Antibody Fv variants against an AtuA-like ferredoxin-fold domain-containing protein

The target is an AtuA-like ferredoxin-fold domain-containing protein: MSPVEPTLVSPSERSPGQPLDDSVTVPLHRLAHARAGDKGDRLNLALFAYDPDHYALLLEQVTEERVLALFAHRGASRVRRYPMPGLAGMNLVIDDVLQGGVNGALNLDGHGKTLSFLLLDMTIEVK

The starting Fv, numbered sequentially along each chain: VH: QVQLVQSGAEVKKPGASVKVSCKGSGYAFREWTIHWVRQAPGQRLEWIGEIFPQNGETKYNQKFKGRVTLTVDISASTAYMELSSLRSEDTAVYYCARMSYKPNSRFLAIWGQGTLVTVSS VL: DVVMTQSPLSLPVTPGEPASISCRSSQSVDDSDFDSLLNWYLQKPGQSPQLLIYGASNRASGVPDRFSGSGSGTDFTLKISRVEAEDVGVYYCMQMLELPYTFGQGTKVEIK

In silico complex, binder last:
């Protein structure tokens, strides 16, 4: 499935004569999609760039530290990142985010959507 | 560069409230927990609470008996701590600090400059 | 609450000599998924606390190698191999395993 790729040109519609800071901040879901999976207390989020030319940017900015900061309030203790360069993706393994078991967490279907949205709301600076 | 800049010193009477601000810059403010810590003269550091700006979720030290309220204004990249029903024992320097992470660890590495709150009659 | 107890509370040192500070917690601050969640801070006169050691033994960025931390469970030690004039201030241990997070009383290091 080929989603319509958003343009990453700065969304300036004003003042064409003024120089702009080329840096723009977008949510991660503009550049990538994610799928969730789980094993026990461990959450897997696989993240894939829509455009392979953005993969280096995602590797630079979707760091273990930043992902851990997003999930720490849910009990996450550790994030390990496994790059998959042939797929322009990465697997993020997040420990202890499902504490409280299946009954204490969202059901499997809703749990995957909610946790993916938390990751995909990370802010990315596009230069 | 990442920094936290706090509001200036306050002088208050017992029974009043104080609201201290902490403005974060150089990082994605909404994505990192902000902590508040105080230090009375000659005393140890004391953890007050934390707030996760993205969703406003808070955790508080029970010692403060519901007198503390932590809030954020994401559009201003600013966290606030409000302490009500002030007593002379609340005279302290109040710090904000940002949580940081490494594999298998967490710590407060980035601190504001501190805000002296003086409570006297 | 986890009570953190430091010793000594006052530590006058001669420059160039070693210093050692003990921190003891009322319960273990170890966890199966973390290093010991025990951090050390230095607060120089008139300044905010600055991180020296995290996870009991890891030096923070920019901290000189004369500082080292060790220990686990309930017993932790900060050592300064050769004290310098810039090392004066109050040293605190802090646990971040259980809420509320708590600090030791502080150890005032000063040059004699």
């Amino acid at each position: 499935m080929s989603p319509v790729e958003p343009t990453l040109v700065s969304p300036s519609e004003r003042s064409p004569g003024q120089p702009l800071d080329d840096s723009v901040t977008v949510p991660l879901h503009r550049l990538a999609h994610a799928r969730a999976g789980d094993k026990g207390d461990r959450l897997n989020l696989a993240l894939f760039a829509y455009d392979p030319d953005h993969y280096a940017l995602l590797l630079e900015q979707v760091t273990e530290e930043r992902v851990l900061a997003l999930f720490a309030h849910r009990g996450a203790s550790r994030v390990r990142r496994y790059p998959m360069p042939g797929l322009a993706g990465m697997n993020l393994v997040i420990d202890d985010v499902l504490q409280g078991g299946v009954n204490g967490a969202l059901n499997l279907d809703g749990h995957g959507k909610t946790l993916s949205f938390l990751l995909l709301d990370m802010t990315i600076e596009v230069k | 560069q990442v920094q936290l800049v706090q509001s200036g010193a306050e002088v208050k009477k017992p029974g009043a409230s104080v609201k201290v601000s902490c403005k974060g810059s150089g990082y994605a403010f909404r994505e990192w927990t902000i902590h508040w810590v105080r230090q009375a003269p000659g005393q140890r550091l004391e953890w007050i609470g934390e707030i996760f700006p993205q969703n406003g979720e808070t955790k508080y030290n029970q010692k403060f008996k519901g007198r503390v309220t932590l809030t954020v204004d994401i559009s201003a990249s600013t966290a606030y701590m409000e302490l009500s029903s002030l007593r002379s024992e609340d005279t302290a320097v109040y710090y904000c600090a940002r949580m940081s992470y490494k594999p298998n660890s967490r710590f407060l590495a980035i601190w504001g400059q501190g805000t002296l709150v003086t409570v006297s009659s | 609450d986890v009570v953190m107890t430091q010793s000594p509370l006052s530590l006058p040192v001669t420059p160039g000599e070693p210093a050692s500070i003990s921190c003891r917690s009322s319960q273990s601050v170890d966890d199966s998924d973390f290093d010991s969640l025990l951090n050390w801070y230095l607060q120089k006169p008139g300044q905010s606390p600055q991180l020296l050691i995290y996870g009991a033994s890891n030096r923070a960025s920019g901290v000189p190698d004369r500082f080292s931390g060790s220990g686990s469970g309930t017993d932790f030690t900060l050592k300064i191999s050769r004290v310098e004039a810039e090392d004066v201030g109050v040293y605190y241990c802090m646990q971040m395993l259980e809420l509320p997070y708590t600090f030791g009383q502080g150890t005032k290091v000063e040059i004699k």

All structures and binding outcomes here are computed predictions, not measurements.

1. The first mutant has tyrosine in place of heavy-chain Arg30, which forms a salt bridge with target Asp121, and glycine in place of heavy-chain Ser100, which has no consistent contact. It is predicted to bind far worse than the start, with no reliable placement on the target. Losing the charge pair or loosening CDR-H3 could be responsible.

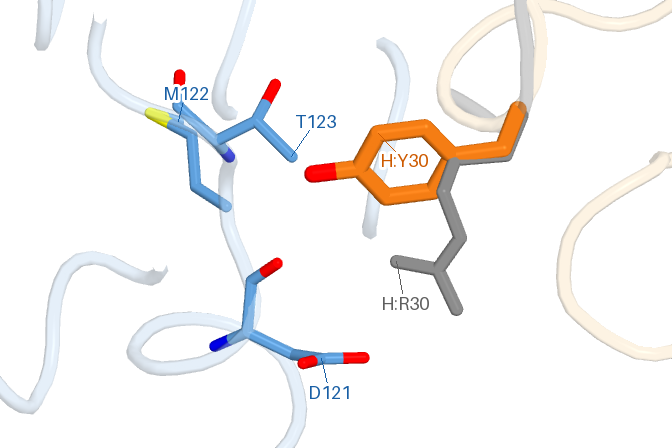
Tyrosine (new, orange) in place of heavy-chain Arg30 (old, gray), overlaid on the earlier pose beside target Asp121, Met122 and Thr123 (blue). The close-ups each come from a single predicted structure, whose polar contacts are dashed; some don't hold up in repeat predictions, and the text doesn't count them.

2. In CDR-H2, leucine replaces heavy-chain Phe52, which rests against target Leu70 and His73, and serine replaces heavy-chain Asn55, which grazes His73. This is a much poorer predicted binder. Its position is uncertain, and the two mutations cannot be separated here.

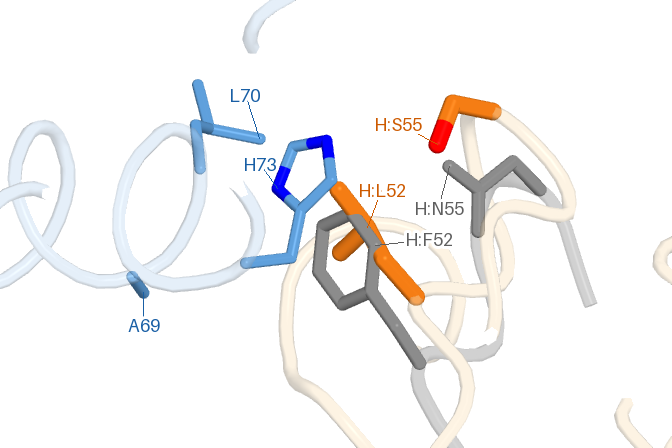
Leucine and serine in place of heavy-chain Phe52 and Asn55, with target Ala69, Leu70 and His73.

3. Tryptophan replaces heavy-chain Glu31, and tyrosine replaces heavy-chain Asn104, which brushes target Ser77 and Arg78. Glu31 pairs with target Arg66, lies against Leu70 and Met122, and hydrogen-bonds to the side chain and backbone of Thr123. Predicted binding is far worse, and no clear complex emerges. Tryptophan probably cannot sustain the glutamate's polar network, though the tyrosine may also cost.

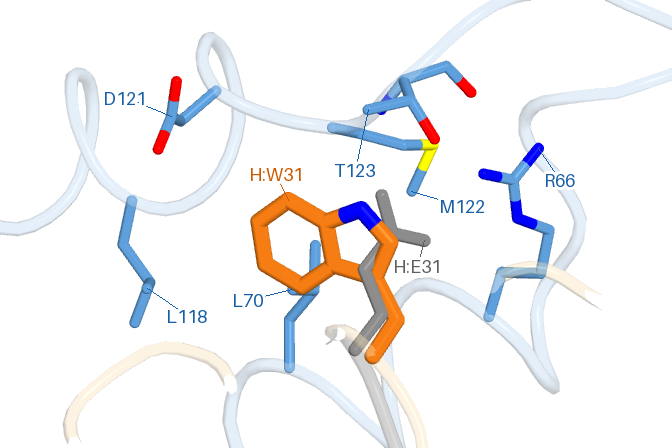
Tryptophan in place of heavy-chain Glu31, overlaid near target Arg66, Leu70, Met122 and Thr123.

4. Leucine in place of heavy-chain Phe52, the ring against target Leu70 and His73, now comes alone. The mutant is predicted to bind far worse and cannot be placed reliably. This mutation is enough to explain mutant 2, suggesting that a smaller, branched hydrophobe cannot cover the helix as the flat ring does.

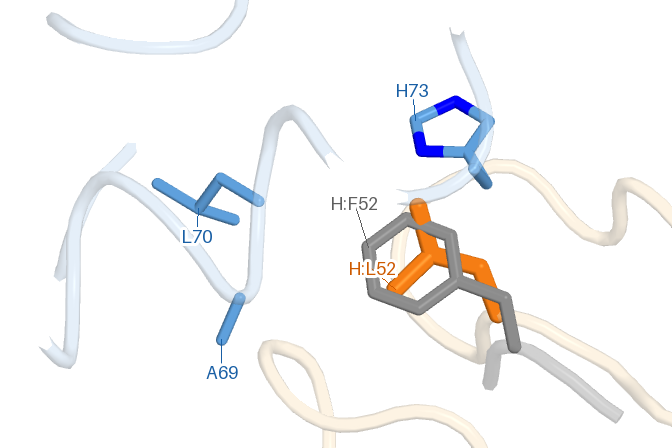
Leucine in place of heavy-chain Phe52, with target Ala69, Leu70 and His73.

5. Glutamine replaces heavy-chain Asn104, the CDR-H3 residue just within reach of target Ser77 and Arg78. The result is a better predicted binder and becomes the running best. Gln104 makes a backbone-to-backbone hydrogen bond with Ser77, and both lies along and hydrogen-bonds to Arg78. The extra methylene plausibly helps the amide reach this target strand.

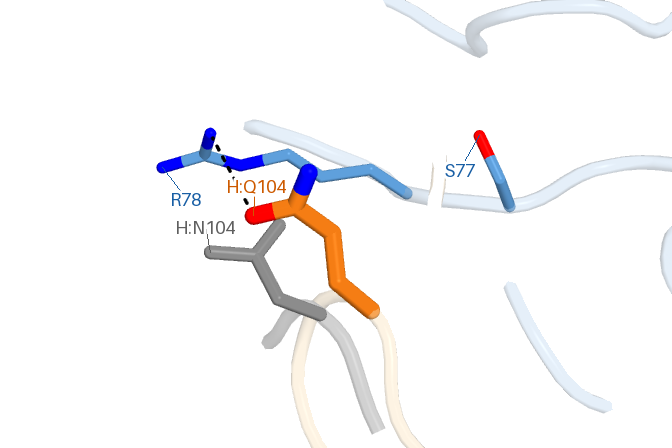
Glutamine in place of heavy-chain Asn104, with target Ser77 and Arg78.

6. This mutant has phenylalanine in place of heavy-chain Gln54, which hydrogen-bonds to target Asp121, and threonine in place of heavy-chain Lys102, which skims target Leu68. It is predicted to bind worse than the running best. The Fv docks differently, with Phe54 against target Ala56, Leu59 and Glu60, and Thr102 grazing target Met84. Trading a polar contact for an exposed ring may encourage the move, but neither mutation is isolated.

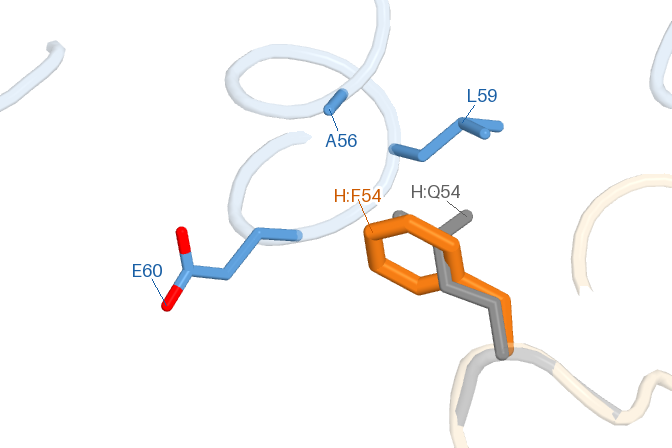
Phenylalanine in place of heavy-chain Gln54, overlaid in the new pose with target Ala56, Leu59 and Glu60.

7. Glutamine replaces heavy-chain Glu31, the partner of target Arg66, while glutamate replaces heavy-chain Gln104, which engages target Ser77 and Arg78. The pair makes a far poorer predicted binder with no dependable pose. Neutralizing position 31 may be the cause, and an acid near Arg78 does not compensate.

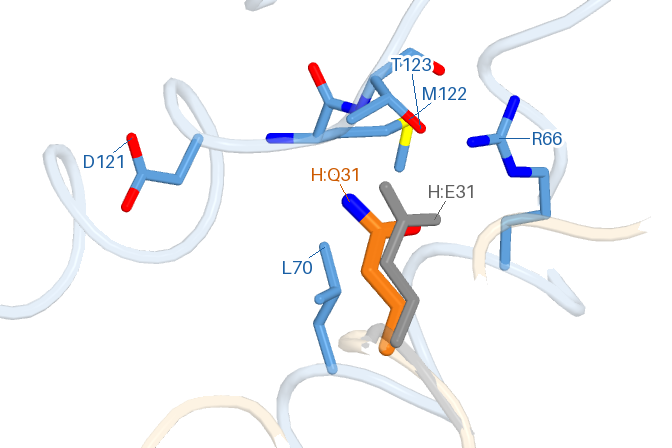
Glutamine in place of heavy-chain Glu31, overlaid near target Arg66, Leu70 and Thr123.

8. Lysine replaces heavy-chain Arg30, which in the running best holds target Asp121 through a salt bridge and a hydrogen bond to its backbone. Predicted binding is about the same, so arginine stays. Lysine reproduces both interactions, suggesting that positive charge matters more here than the shape of the charged group.

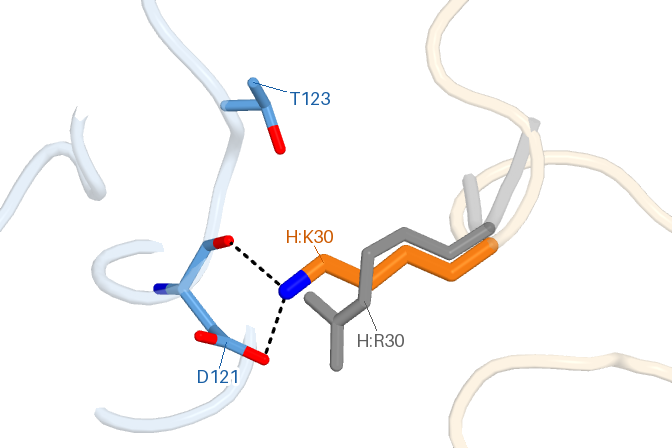
Lysine in place of heavy-chain Arg30, with target Asp121 and Thr123.

9. Tryptophan replaces heavy-chain Gln104, bonded to target Ser77 and Arg78, and tyrosine replaces light-chain Asp33, which lies against the similarly charged target Asp96. The mutant is predicted to bind far worse. Its contacts cannot be read reliably, but the added rings may crowd this edge of the interface.

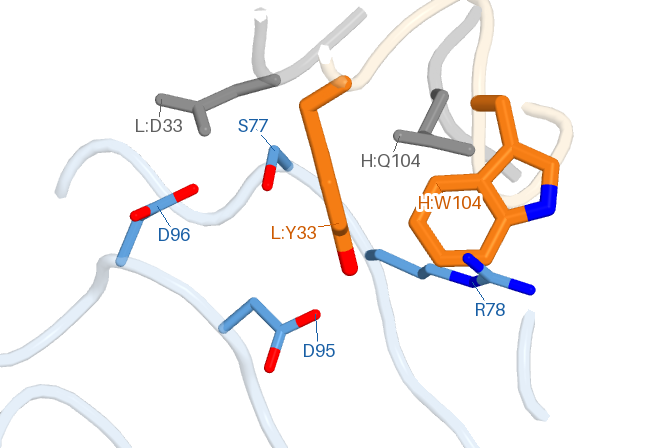
Tyrosine in place of light-chain Asp33 and tryptophan in place of heavy-chain Gln104, overlaid near target Ser77, Arg78, Asp95 and Asp96.

10. In CDR-H1, threonine replaces heavy-chain Ala28, which lightly contacts target Arg66 and Thr123, and isoleucine replaces heavy-chain Glu31, which bonds to both. A much poorer predicted binder results, without a settled orientation. Isoleucine offers neither charge nor side-chain hydrogen bonds, a likely cost, although threonine may contribute.

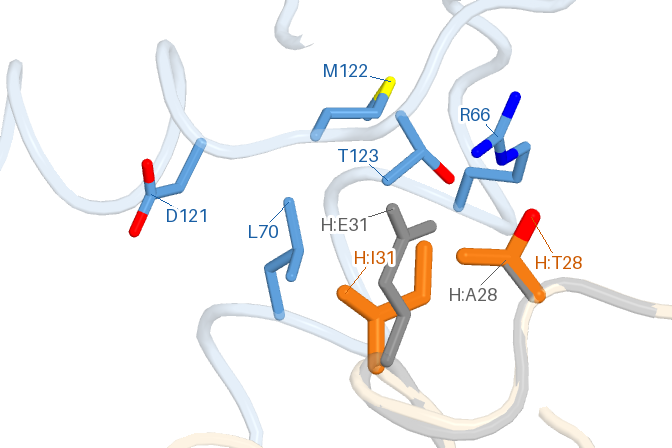
Isoleucine and threonine in place of heavy-chain Glu31 and Ala28, overlaid near target Arg66, Leu70 and Thr123.

11. Tyrosine replaces heavy-chain Glu31, opposite target Arg66 and Thr123, and tryptophan replaces heavy-chain Tyr101, which covers target Leu68, Ala69 and Ala72. This mutant is predicted to bind far worse, and its placement is unresolved. That fits the other losses of Glu31, but each carries a second mutation, so the evidence is circumstantial.

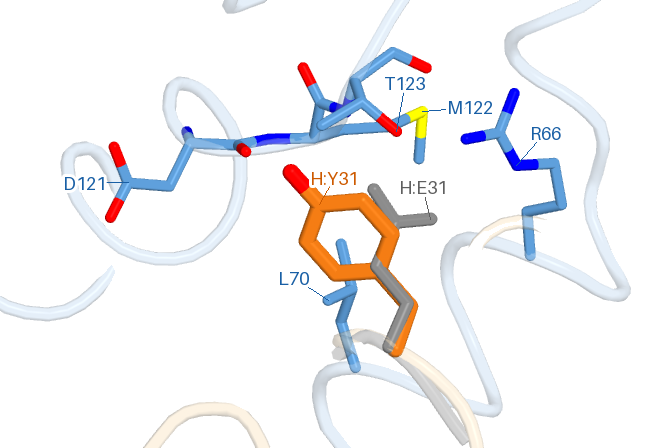
Tyrosine in place of heavy-chain Glu31, overlaid near target Arg66, Leu70 and Thr123.

12. Tyrosine replaces heavy-chain Phe52, against target Leu70 and His73, and aspartate replaces heavy-chain Gln104, against target Ser77 and Arg78. Predicted binding is much worse, with no trustworthy pose. The added hydroxyl may suit the nonpolar contact poorly, or the short acid may disturb CDR-H3.

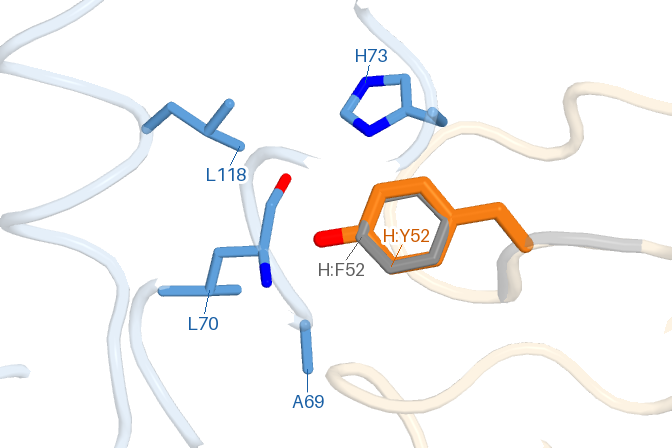
Tyrosine in place of heavy-chain Phe52, overlaid near target Ala69, Leu70, His73 and Leu118.

13. Methionine replaces light-chain Phe34, a CDR-L1 residue that leans on target Ser77. This is a poorer predicted binder. Met34 still meets Ser77, but the Fv shifts, heavy-chain Gln104 loses its backbone bond to Ser77, and light-chain Asp33 leaves target Asp96. The rigid ring may brace this region better than a flexible chain.

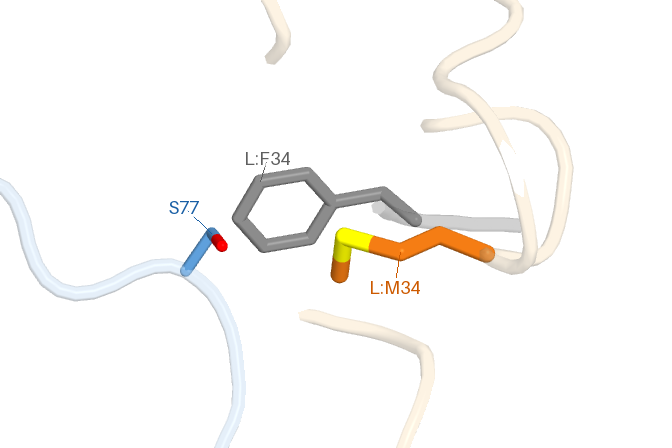
Methionine in place of light-chain Phe34, overlaid in the new pose with target Ser77.

14. Glutamate replaces heavy-chain Arg30, the partner of target Asp121, and aspartate replaces heavy-chain Pro103, which brushes target Ser77 and Arg78. The mutant is predicted to bind far worse and yields no well-defined complex. Repulsion between Glu30 and Asp121 is a plausible cause, though Asp103 is not tested separately.

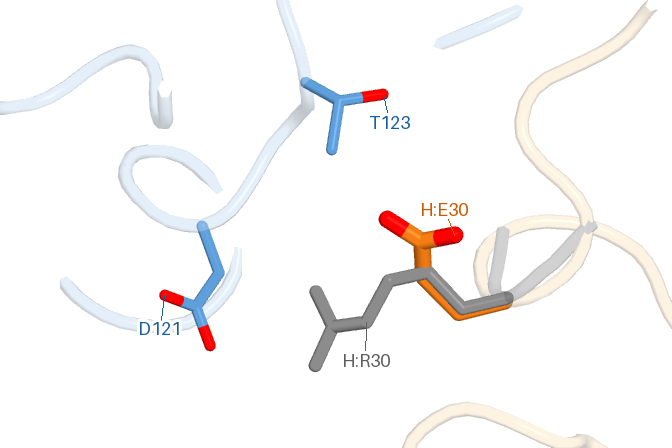
Glutamate in place of heavy-chain Arg30, overlaid near target Asp121 and Thr123.

15. Leucine again replaces heavy-chain Phe52 over target Leu70 and His73, this time with heavy-chain Gln104 present. Predicted binding is far worse. In a shifted pose, Leu52 only grazes target Ala69, and heavy-chain Arg30 loses its hydrogen bond to the backbone of target Asp121. The ring appears to help position the neighboring loop as well as cover the helix.

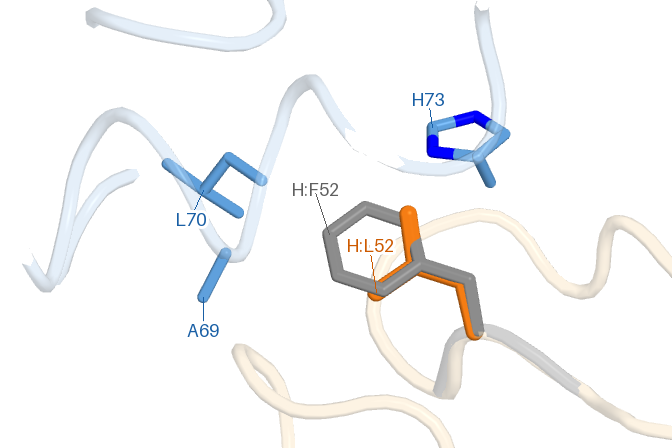
Leucine in place of heavy-chain Phe52, overlaid in the new pose with target Ala69, Leu70 and His73.

16. Glycine replaces heavy-chain Pro103, in light contact with target Ser77 and Arg78, and serine replaces heavy-chain Gln104, hydrogen-bonded to both. The mutant is predicted to bind better and becomes the running best. Gly103 skims target Leu68 and Ser77, and Ser104 only brushes Ser77. Light-chain Phe34 leaves Ser77, and light-chain Asp33 moves away from target Asp96. These sparser contacts do not explain the gain, though a more flexible loop or less charge repulsion might.

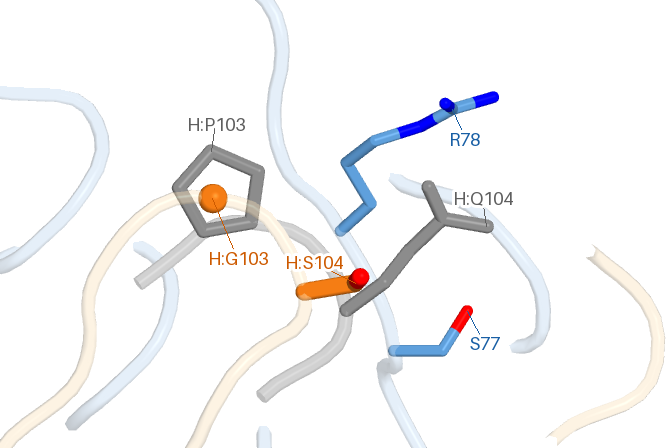
Glycine and serine in place of heavy-chain Pro103 and Gln104, with target Ser77 and Arg78.

17. Lysine replaces heavy-chain Arg30, which now bonds only to the backbone of target Asp121, and alanine replaces light-chain Met96, a CDR-L3 residue with no consistent target contact. This is a better predicted binder, and both mutations are kept. The pose shifts and Lys30 forms a salt bridge with Asp121. Heavy-chain Trp32 and Arg98 engage target Glu13, by packing and a salt bridge respectively, and heavy-chain Glu57 meets target His73. Ala96 stays off the target. Since lysine alone is neutral in mutant 8, the gain may depend on Ala96 or the altered CDR-H3 letting the Fv resettle.

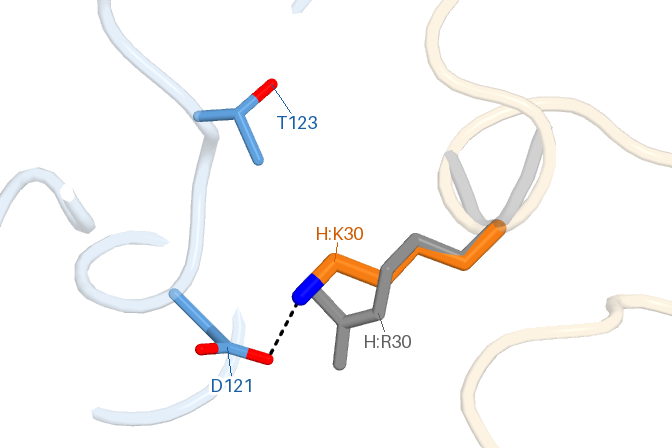
Lysine in place of heavy-chain Arg30, overlaid in the new pose with target Asp121 and Thr123.

Mutant 17 is the best overall, carrying heavy-chain Lys30, Gly103 and Ser104 and light-chain Ala96. It is predicted to bind far better than the start, and its interface is modelled with confidence.

Its sequence: VH: QVQLVQSGAEVKKPGASVKVSCKGSGYAFKEWTIHWVRQAPGQRLEWIGEIFPQNGETKYNQKFKGRVTLTVDISASTAYMELSSLRSEDTAVYYCARMSYKGSSRFLAIWGQGTLVTVSS VL: DVVMTQSPLSLPVTPGEPASISCRSSQSVDDSDFDSLLNWYLQKPGQSPQLLIYGASNRASGVPDRFSGSGSGTDFTLKISRVEAEDVGVYYCMQALELPYTFGQGTKVEIK

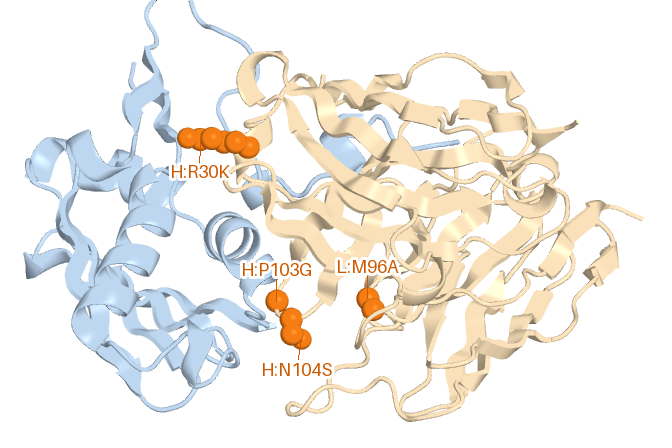
The final complex, with the target pale blue, the Fv pale orange and side chains that differ from the start as orange spheres.

The predictions favor a binder that lays aromatic rings on the target helix from Glu65 to His73. Heavy-chain Trp32 covers target Arg66 and Ala69, heavy-chain Tyr101 covers Leu68, Ala69 and Ala72, and heavy-chain Phe52 covers Leu70, His73 and nearby Leu118. Phenylalanine at 52 has the firmest support, since leucine alone is strongly disfavored in two backgrounds.

Around these rings, they favor complementary polar groups. In the heavy chain, that means a positive residue at 30 and glutamine at 54 for target Asp121, and glutamate at 31 for target Arg66 and Thr123. The final model also pairs heavy-chain Arg98 and Lys102 with target Glu13 and Glu65. Small residues at heavy-chain 103 and 104 are favored together, and in that model target Arg78 hydrogen-bonds to Ser104 and forms salt bridges with light-chain Asp33 and Asp35.

The predictions argue against giving up heavy-chain Phe52 and, less strongly, light-chain Phe34. On the evidence of paired mutations only, they also disfavor removing the charges at heavy-chain 30 and 31, or putting aromatic or acidic side chains at heavy-chain 104.